Changing a nanobody's interface with a DUF86 domain-containing protein

The target, a DUF86 domain-containing protein from Gammaproteobacteria: MTDTGITLYLSEVTRHIDEYIHELDELSQIDSLNSRDYRAAERLLQLMTEVCIGLSKHWLKQHKSSTSSNAYQTFSELTNLGFLSEAELLSWRKIIGLRNALVHDYLNIDQSIVKTVIKKQHYITMHVFSIKAITELKKDS

The starting binder, a 115-residue nanobody: QVQLQESGGGLVQPGGSLRLSCAASGSISSLDAVGWYRQPPGKQREWVATIIGDGETLYADSVKGRFAISRDNAKNTVYLQMNDLKPEDTAVYYCNAILGGGQSWGQGTQVTVSS

Predicted structure:
Amino acid sequence: MTDTGITLYLSEVTRHIDEYIHELDELSQIDSLNSRDYRAAERLLQLMTEVCIGLSKHWLKQHKSSTSSNAYQTFSELTNLGFLSEAELLSWRKIIGLRNALVHDYLNIDQSIVKTVIKKQHYITMHVFSIKAITELKKDS
Amino acid sequence: QVQLQESGGGLVQPGGSLRLSCAASGSISSLDAVGWYRQPPGKQREWVATIIGDGETLYADSVKGRFAISRDNAKNTVYLQMNDLKPEDTAVYYCNAILGGGQSWGQGTQVTVSS
């Protein structure tokens, strides 16, 4: 990706992240989530995960000539380079697992898992990762 | 679970400064990240600044150049130095710590910027 291309990408991603985190924070403040709230939460978590996966691939490309289409492997390689802790990597295994379930088995999603992520604000880990990735990518642009 | 306690909030005039403290019950050097968030009146909470485990600092665009996050590992405390405060900085400020897949929040401290 050229310097102009990465700059445009990071600008668009930053705008999306701000929107997703704002909406997730709104959902976290709702006392009892209804079915519409769960649909919104599921989509926001999926979108936020896809943004983070995209950022991770750009970040890894700065440090390795080869990349992987496998999302988890990309986070594992960032961990091997010292950019993520092993505990952070474990969290990403769970996040990617939830995204895969949302894509492949949407009729059988366990709402208690989604509720936990929203109410305990586990999505903040995704926000911190995205900020870190964007900051590193801006250093080279 | 790390327990967090914020302090240092108060009333200040525009252009003034405040330093917030976030004291942790345990070692902050083992945490993956410590961050500051704020909730303005009638609005949703927003991210302000983060210091990650290796000491790197990150800021929201709205506070860059005015706010500085730092830590003192010996005191298990993270600070937010807020300079050139504006009315839009009025909010309850919360400290958040991340360790592994878990997180902890403080109870918040009120910052009011008013003439």

Residues are numbered sequentially along each chain, not by an antibody scheme. The site is almost entirely helical. At the start, binder W47, L58, I98 and W105 cover a largely nonpolar strip formed by target I124, H127, V128 and I131. The binder's CDR2 loop meets target K132, E136 and K139, its CDR3 loop reaches target K120 and Q121, and its framework R45 pairs with target D25. All structures and outcomes here are computed, and none has been checked by experiment.

Does A33L + G100M sacrifice predicted binding strength? Yes, predicted strength falls. In the starting design, binder A33 in CDR1 only grazes target V128, and G100 in CDR3 only grazes target A87 and S91. With both enlarged, the binder cannot be placed reliably. Crowding is possible, but this round cannot assign the loss to either change.

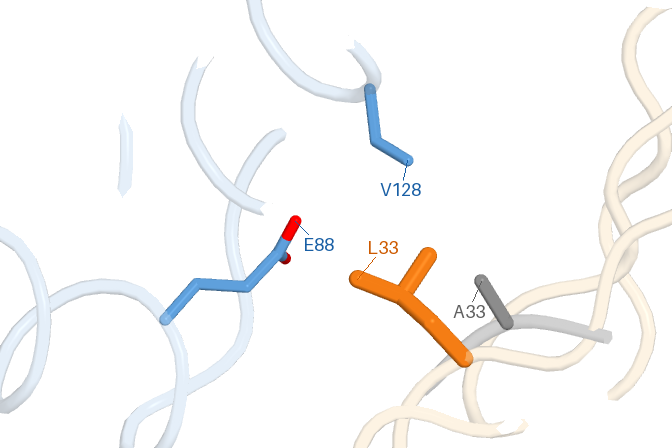
A33→L is shown near target E88 and V128, with the old side chain gray, the new one orange and target residues blue. These views use one predicted model apiece and draw its polar contacts as dashes; the text goes by what most predictions agree on, which may be fewer bonds.

Should Q103→G go forward into affinity maturation? No; it is predicted to undermine binding. Binder Q103, in CDR3, hydrogen-bonds to the backbone of target K120 and Q121 and rests against Q121. Glycine has no side chain to do this work, which may be why the variant finds no convincing position.

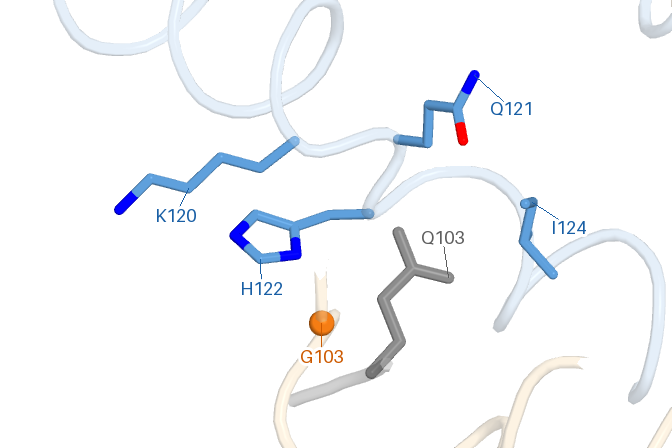
Q103→G is overlaid on the earlier pose beside target K120, Q121, H122 and I124.

Is I52→D likely to make the binder stickier? No, it is predicted to be less sticky. Binder I52, in CDR2, lies against target K132. Aspartate could in principle pair with that lysine, yet no dependable complex emerges. Lysine has a long hydrocarbon stem, and nonpolar packing against it may matter more here than an opposite charge.

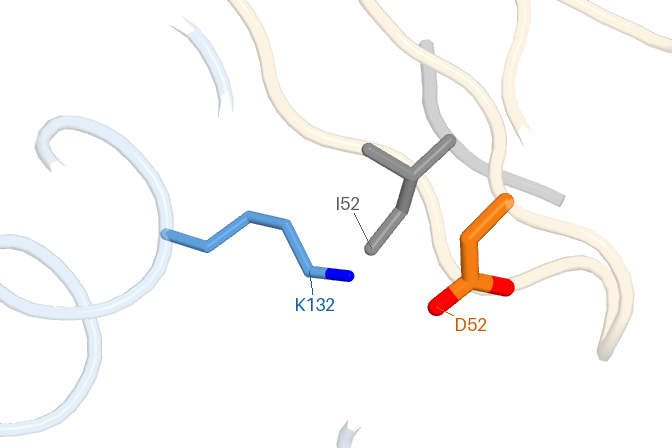
I52→D is shown with target K132.

Might the N96→M variant bind more poorly? Yes, poorer binding is expected. Binder N96, at the base of CDR3, makes only glancing contact with target I124. Methionine is longer and nonpolar, but the variant's placement is uncertain, so the contacts do not explain the loss.

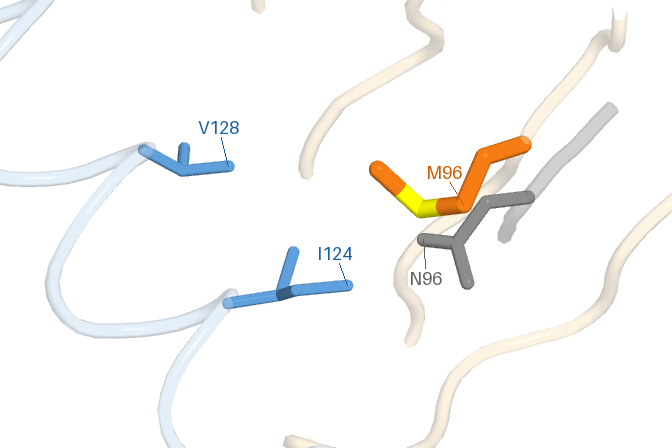
N96→M is shown with target I124 and V128.

Is E56→S expected to enhance or reduce affinity? It is expected to enhance it greatly, and it enters the working design. Binder E56, in CDR2, forms a salt bridge with target K139 but also sits close to the negative target E136. Small, neutral serine makes no steady contact in this model. Relief from repulsion therefore seems to outweigh the lost salt bridge.

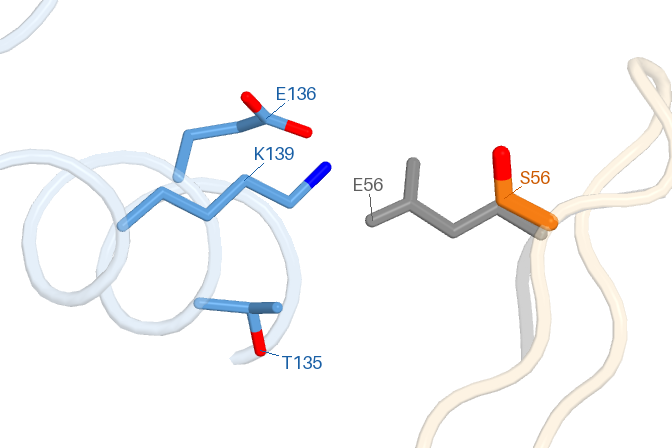
E56→S is shown with target T135, E136 and K139.

Does L58→K sacrifice predicted binding strength? No, predicted strength improves, and the change is kept. Binder L58, in CDR2, nestles against target I131, K132 and T135. Lysine still touches I131 and adds a salt bridge with target D18, suggesting that a nonpolar stem with a charged tip suits this spot.

The pose also shifts, so the gain may not be purely local. Binder A33, Q44 and T50 gain contact with target V128, Q29 and I131, respectively. Binder D32 loses its hydrogen bond to target S85, Q44 leaves target H22, and R45 gives up its salt bridge with target D25.

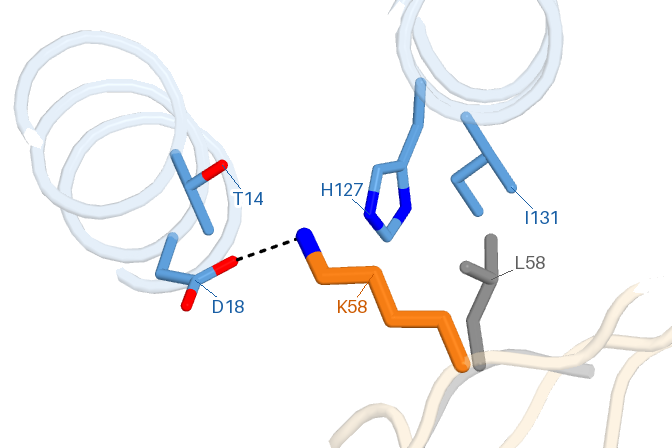
L58→K is shown with target T14, D18, H127 and I131, with the old binder overlaid on the new pose.

Should Q103→L go forward into affinity maturation? No; it seems to undermine modelled binding. Leucine leans on target I124, but its side chain cannot reproduce glutamine's hydrogen bonds to the backbone of target K120 and Q121. Binder S56 also loses a contact with target T135 that it has in the working design. The new packing apparently does not repay these losses.

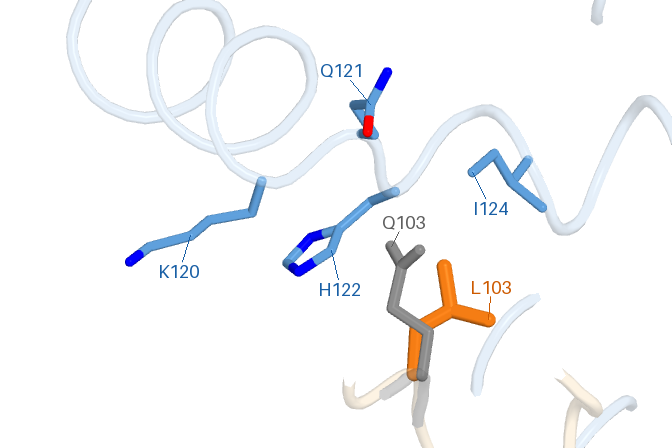
Q103→L is shown with target K120, Q121, H122 and I124.

Is N96→K likely to make the binder stickier? No, it is predicted to be far less sticky. Where asparagine brushes target I124, lysine leaves the binder without a trustworthy pose. Taken with the methionine round, this suggests little room for a long side chain, and a charge beside a nonpolar surface may add to the cost.

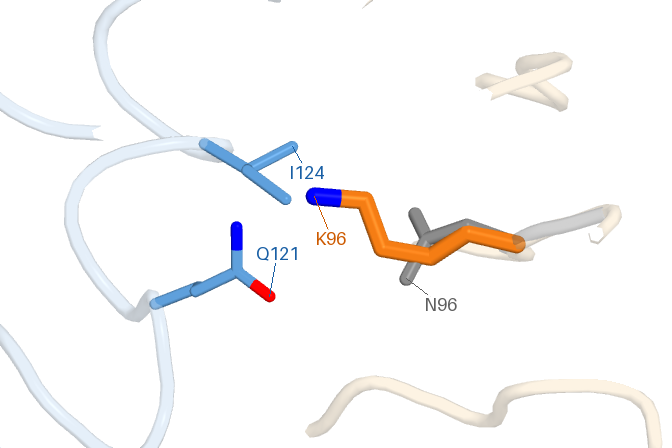
N96→K is overlaid on the earlier pose beside target Q121 and I124.

Might the G101→S + Q103→W variant bind more poorly? Yes, much poorer binding is expected. Binder G101, in CDR3, skims target A87 and S91, while Q103 holds the target backbone at K120 and Q121. The variant has no well-defined placement. Losing glutamine would fit the earlier rounds, but its effect cannot be separated from that of the serine.

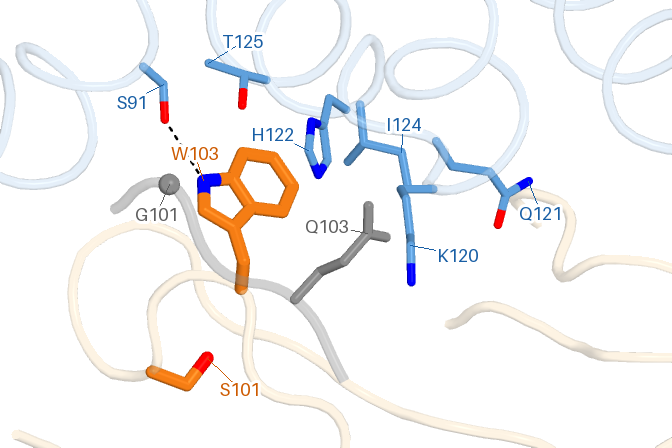
G101→S + Q103→W is shown with target S91, K120, Q121, H122, I124 and T125.

Is S56→R + N96→D expected to enhance or reduce affinity? It is expected to reduce it sharply. The binder adopts a different pose. At position 56, serine's contact with target T135 gives way to an arginine that scarcely reaches target H127 and I131. At position 96, a faint contact with target I124 is replaced by a salt bridge with target K120. Neither change can be blamed alone, but a new salt bridge clearly does not guarantee a better prediction.

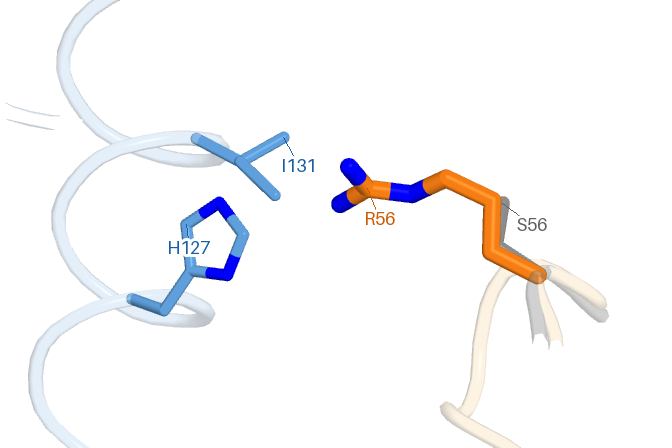
S56→R is shown with target H127 and I131, with the old binder overlaid on the new pose.

Does G100→K sacrifice predicted binding strength? No, predicted strength is roughly preserved, though the working design keeps glycine. Binder G100 lightly touches target A87, E88 and T125, whereas lysine settles against A87. Meanwhile binder S56 leaves target T135, and binder Q103 loses its hydrogen bond to target K120. The gain and losses may simply cancel.

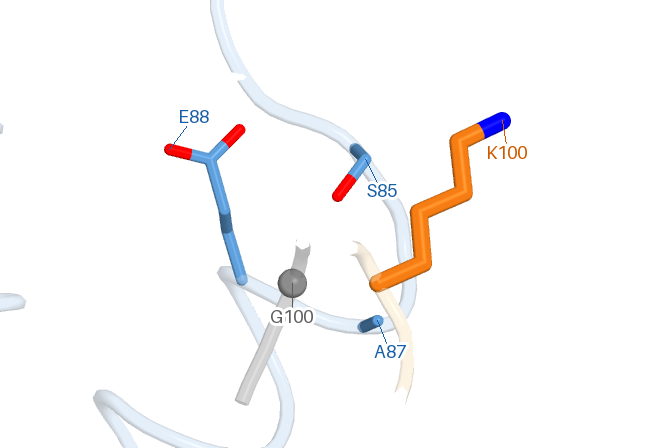
G100→K is shown with target S85, A87 and E88.

Should I98→L + G102→S go forward into affinity maturation? Yes; the pair is predicted to boost binding, and both CDR3 changes join the working design. Binder I98 rests on target I124, while the differently branched leucine rests on target V128. Position 102 has no lasting target contact as either glycine or serine. Nearby, the backbone of binder G100 gains a hydrogen bond to target S91, and binder Q103 now touches I124. The loop may sit more snugly, though neither change is tested alone.

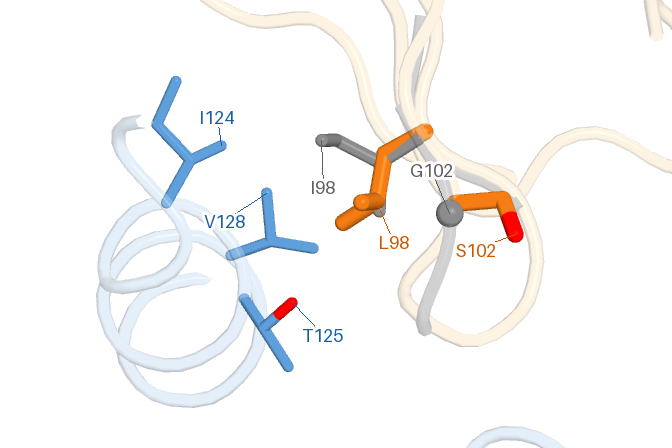
I98→L + G102→S is shown with target I124, T125 and V128.

Is G100→R likely to make the binder stickier? No, it is predicted to be less sticky. Arginine lies against target A87, but the backbone hydrogen bond to target S91 disappears, as does binder D32's packing against target E88. Lysine is tolerated here in a design that lacks the S91 bond, so the difference may reflect what there now is to lose.

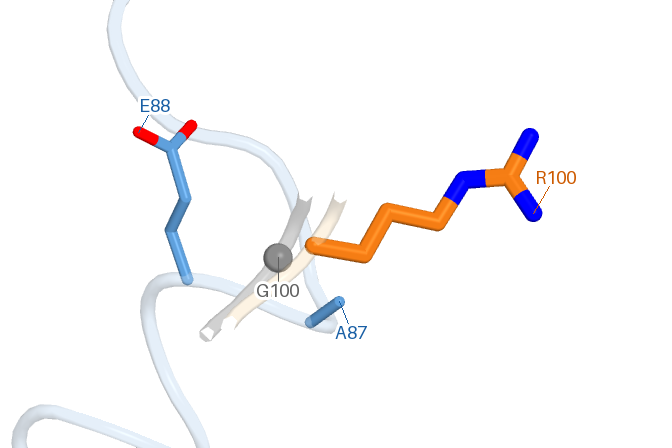
G100→R is shown with target A87 and E88.

Might the G101→V variant bind more poorly? Yes, poorer binding is expected. Glycine hardly meets target S91 and T125, whereas valine presses against target S91 and H122. Binder D32 and the R45 backbone gain hydrogen bonds to target S85 and Q29, respectively, and binder L98 reaches target I124. However, binder G100 loses its bond to S91, Q103 its packing against I124, and W105 its packing against target Q121. Branched valine may distort a loop that depends on glycine's flexibility.

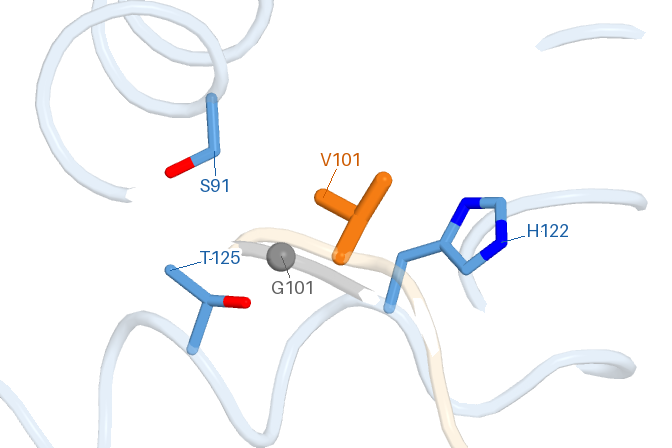
G101→V is shown with target S91, H122 and T125.

Is Q103→D expected to enhance or reduce affinity? It is expected to reduce it greatly. Glutamine hydrogen-bonds to the backbone of target Q121 and lies against target I124. Aspartate merely grazes target K120, with the binder in a different pose. It is shorter and, when charged, cannot donate a side-chain hydrogen bond, which probably makes it a poor substitute.

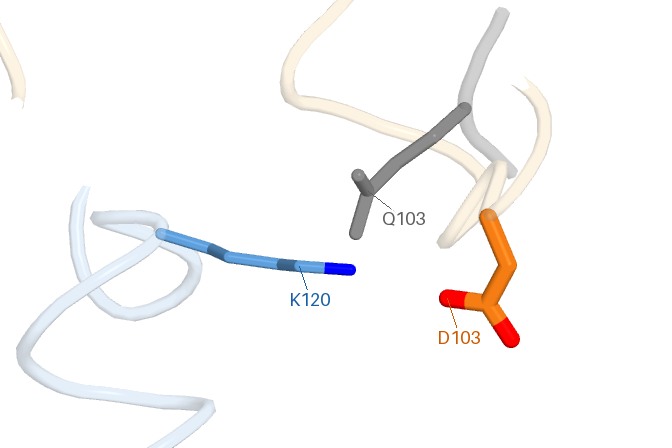
Q103→D is shown with target K120, with the old binder overlaid on the new pose.

The best design carries E56→S + L58→K + I98→L + G102→S. Its interface is modelled with confidence, and it is predicted to bind far better than the starting binder.

Its sequence is: QVQLQESGGGLVQPGGSLRLSCAASGSISSLDAVGWYRQPPGKQREWVATIIGDGSTKYADSVKGRFAISRDNAKNTVYLQMNDLKPEDTAVYYCNALLGGSQSWGQGTQVTVSS

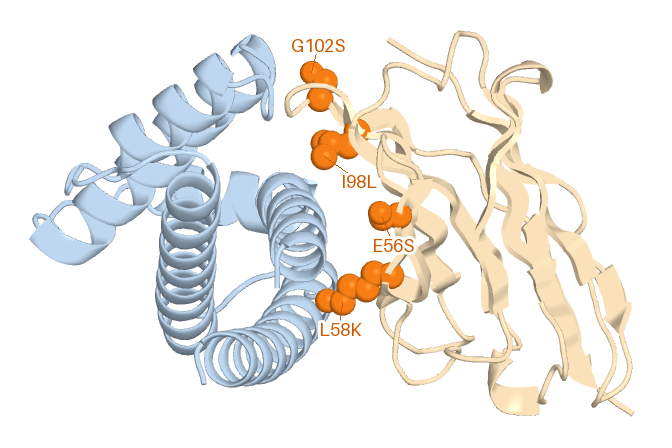
The final complex shows the target in pale blue and the binder in pale orange, with side chains that differ from the start as orange spheres.

Against this target, the predictions favor largely nonpolar cover for the central helix: binder Y37 and W105 on target I124, A33 and L98 on target V128, W47 on target H127, and T50 and I52 on target I131. In CDR2, they favor isoleucine over aspartate at 52, a small neutral residue at 56, and lysine at 58 to reach target D18. In CDR3, they favor glutamine at 103 for its bond to the target backbone, asparagine at 96, glycines at 100 and 101 near target S91, and L98 together with S102. They argue against a negative charge at binder position 56, long side chains at 96, added bulk at 100 or 101 that costs the S91 hydrogen bond, and every tested replacement of Q103.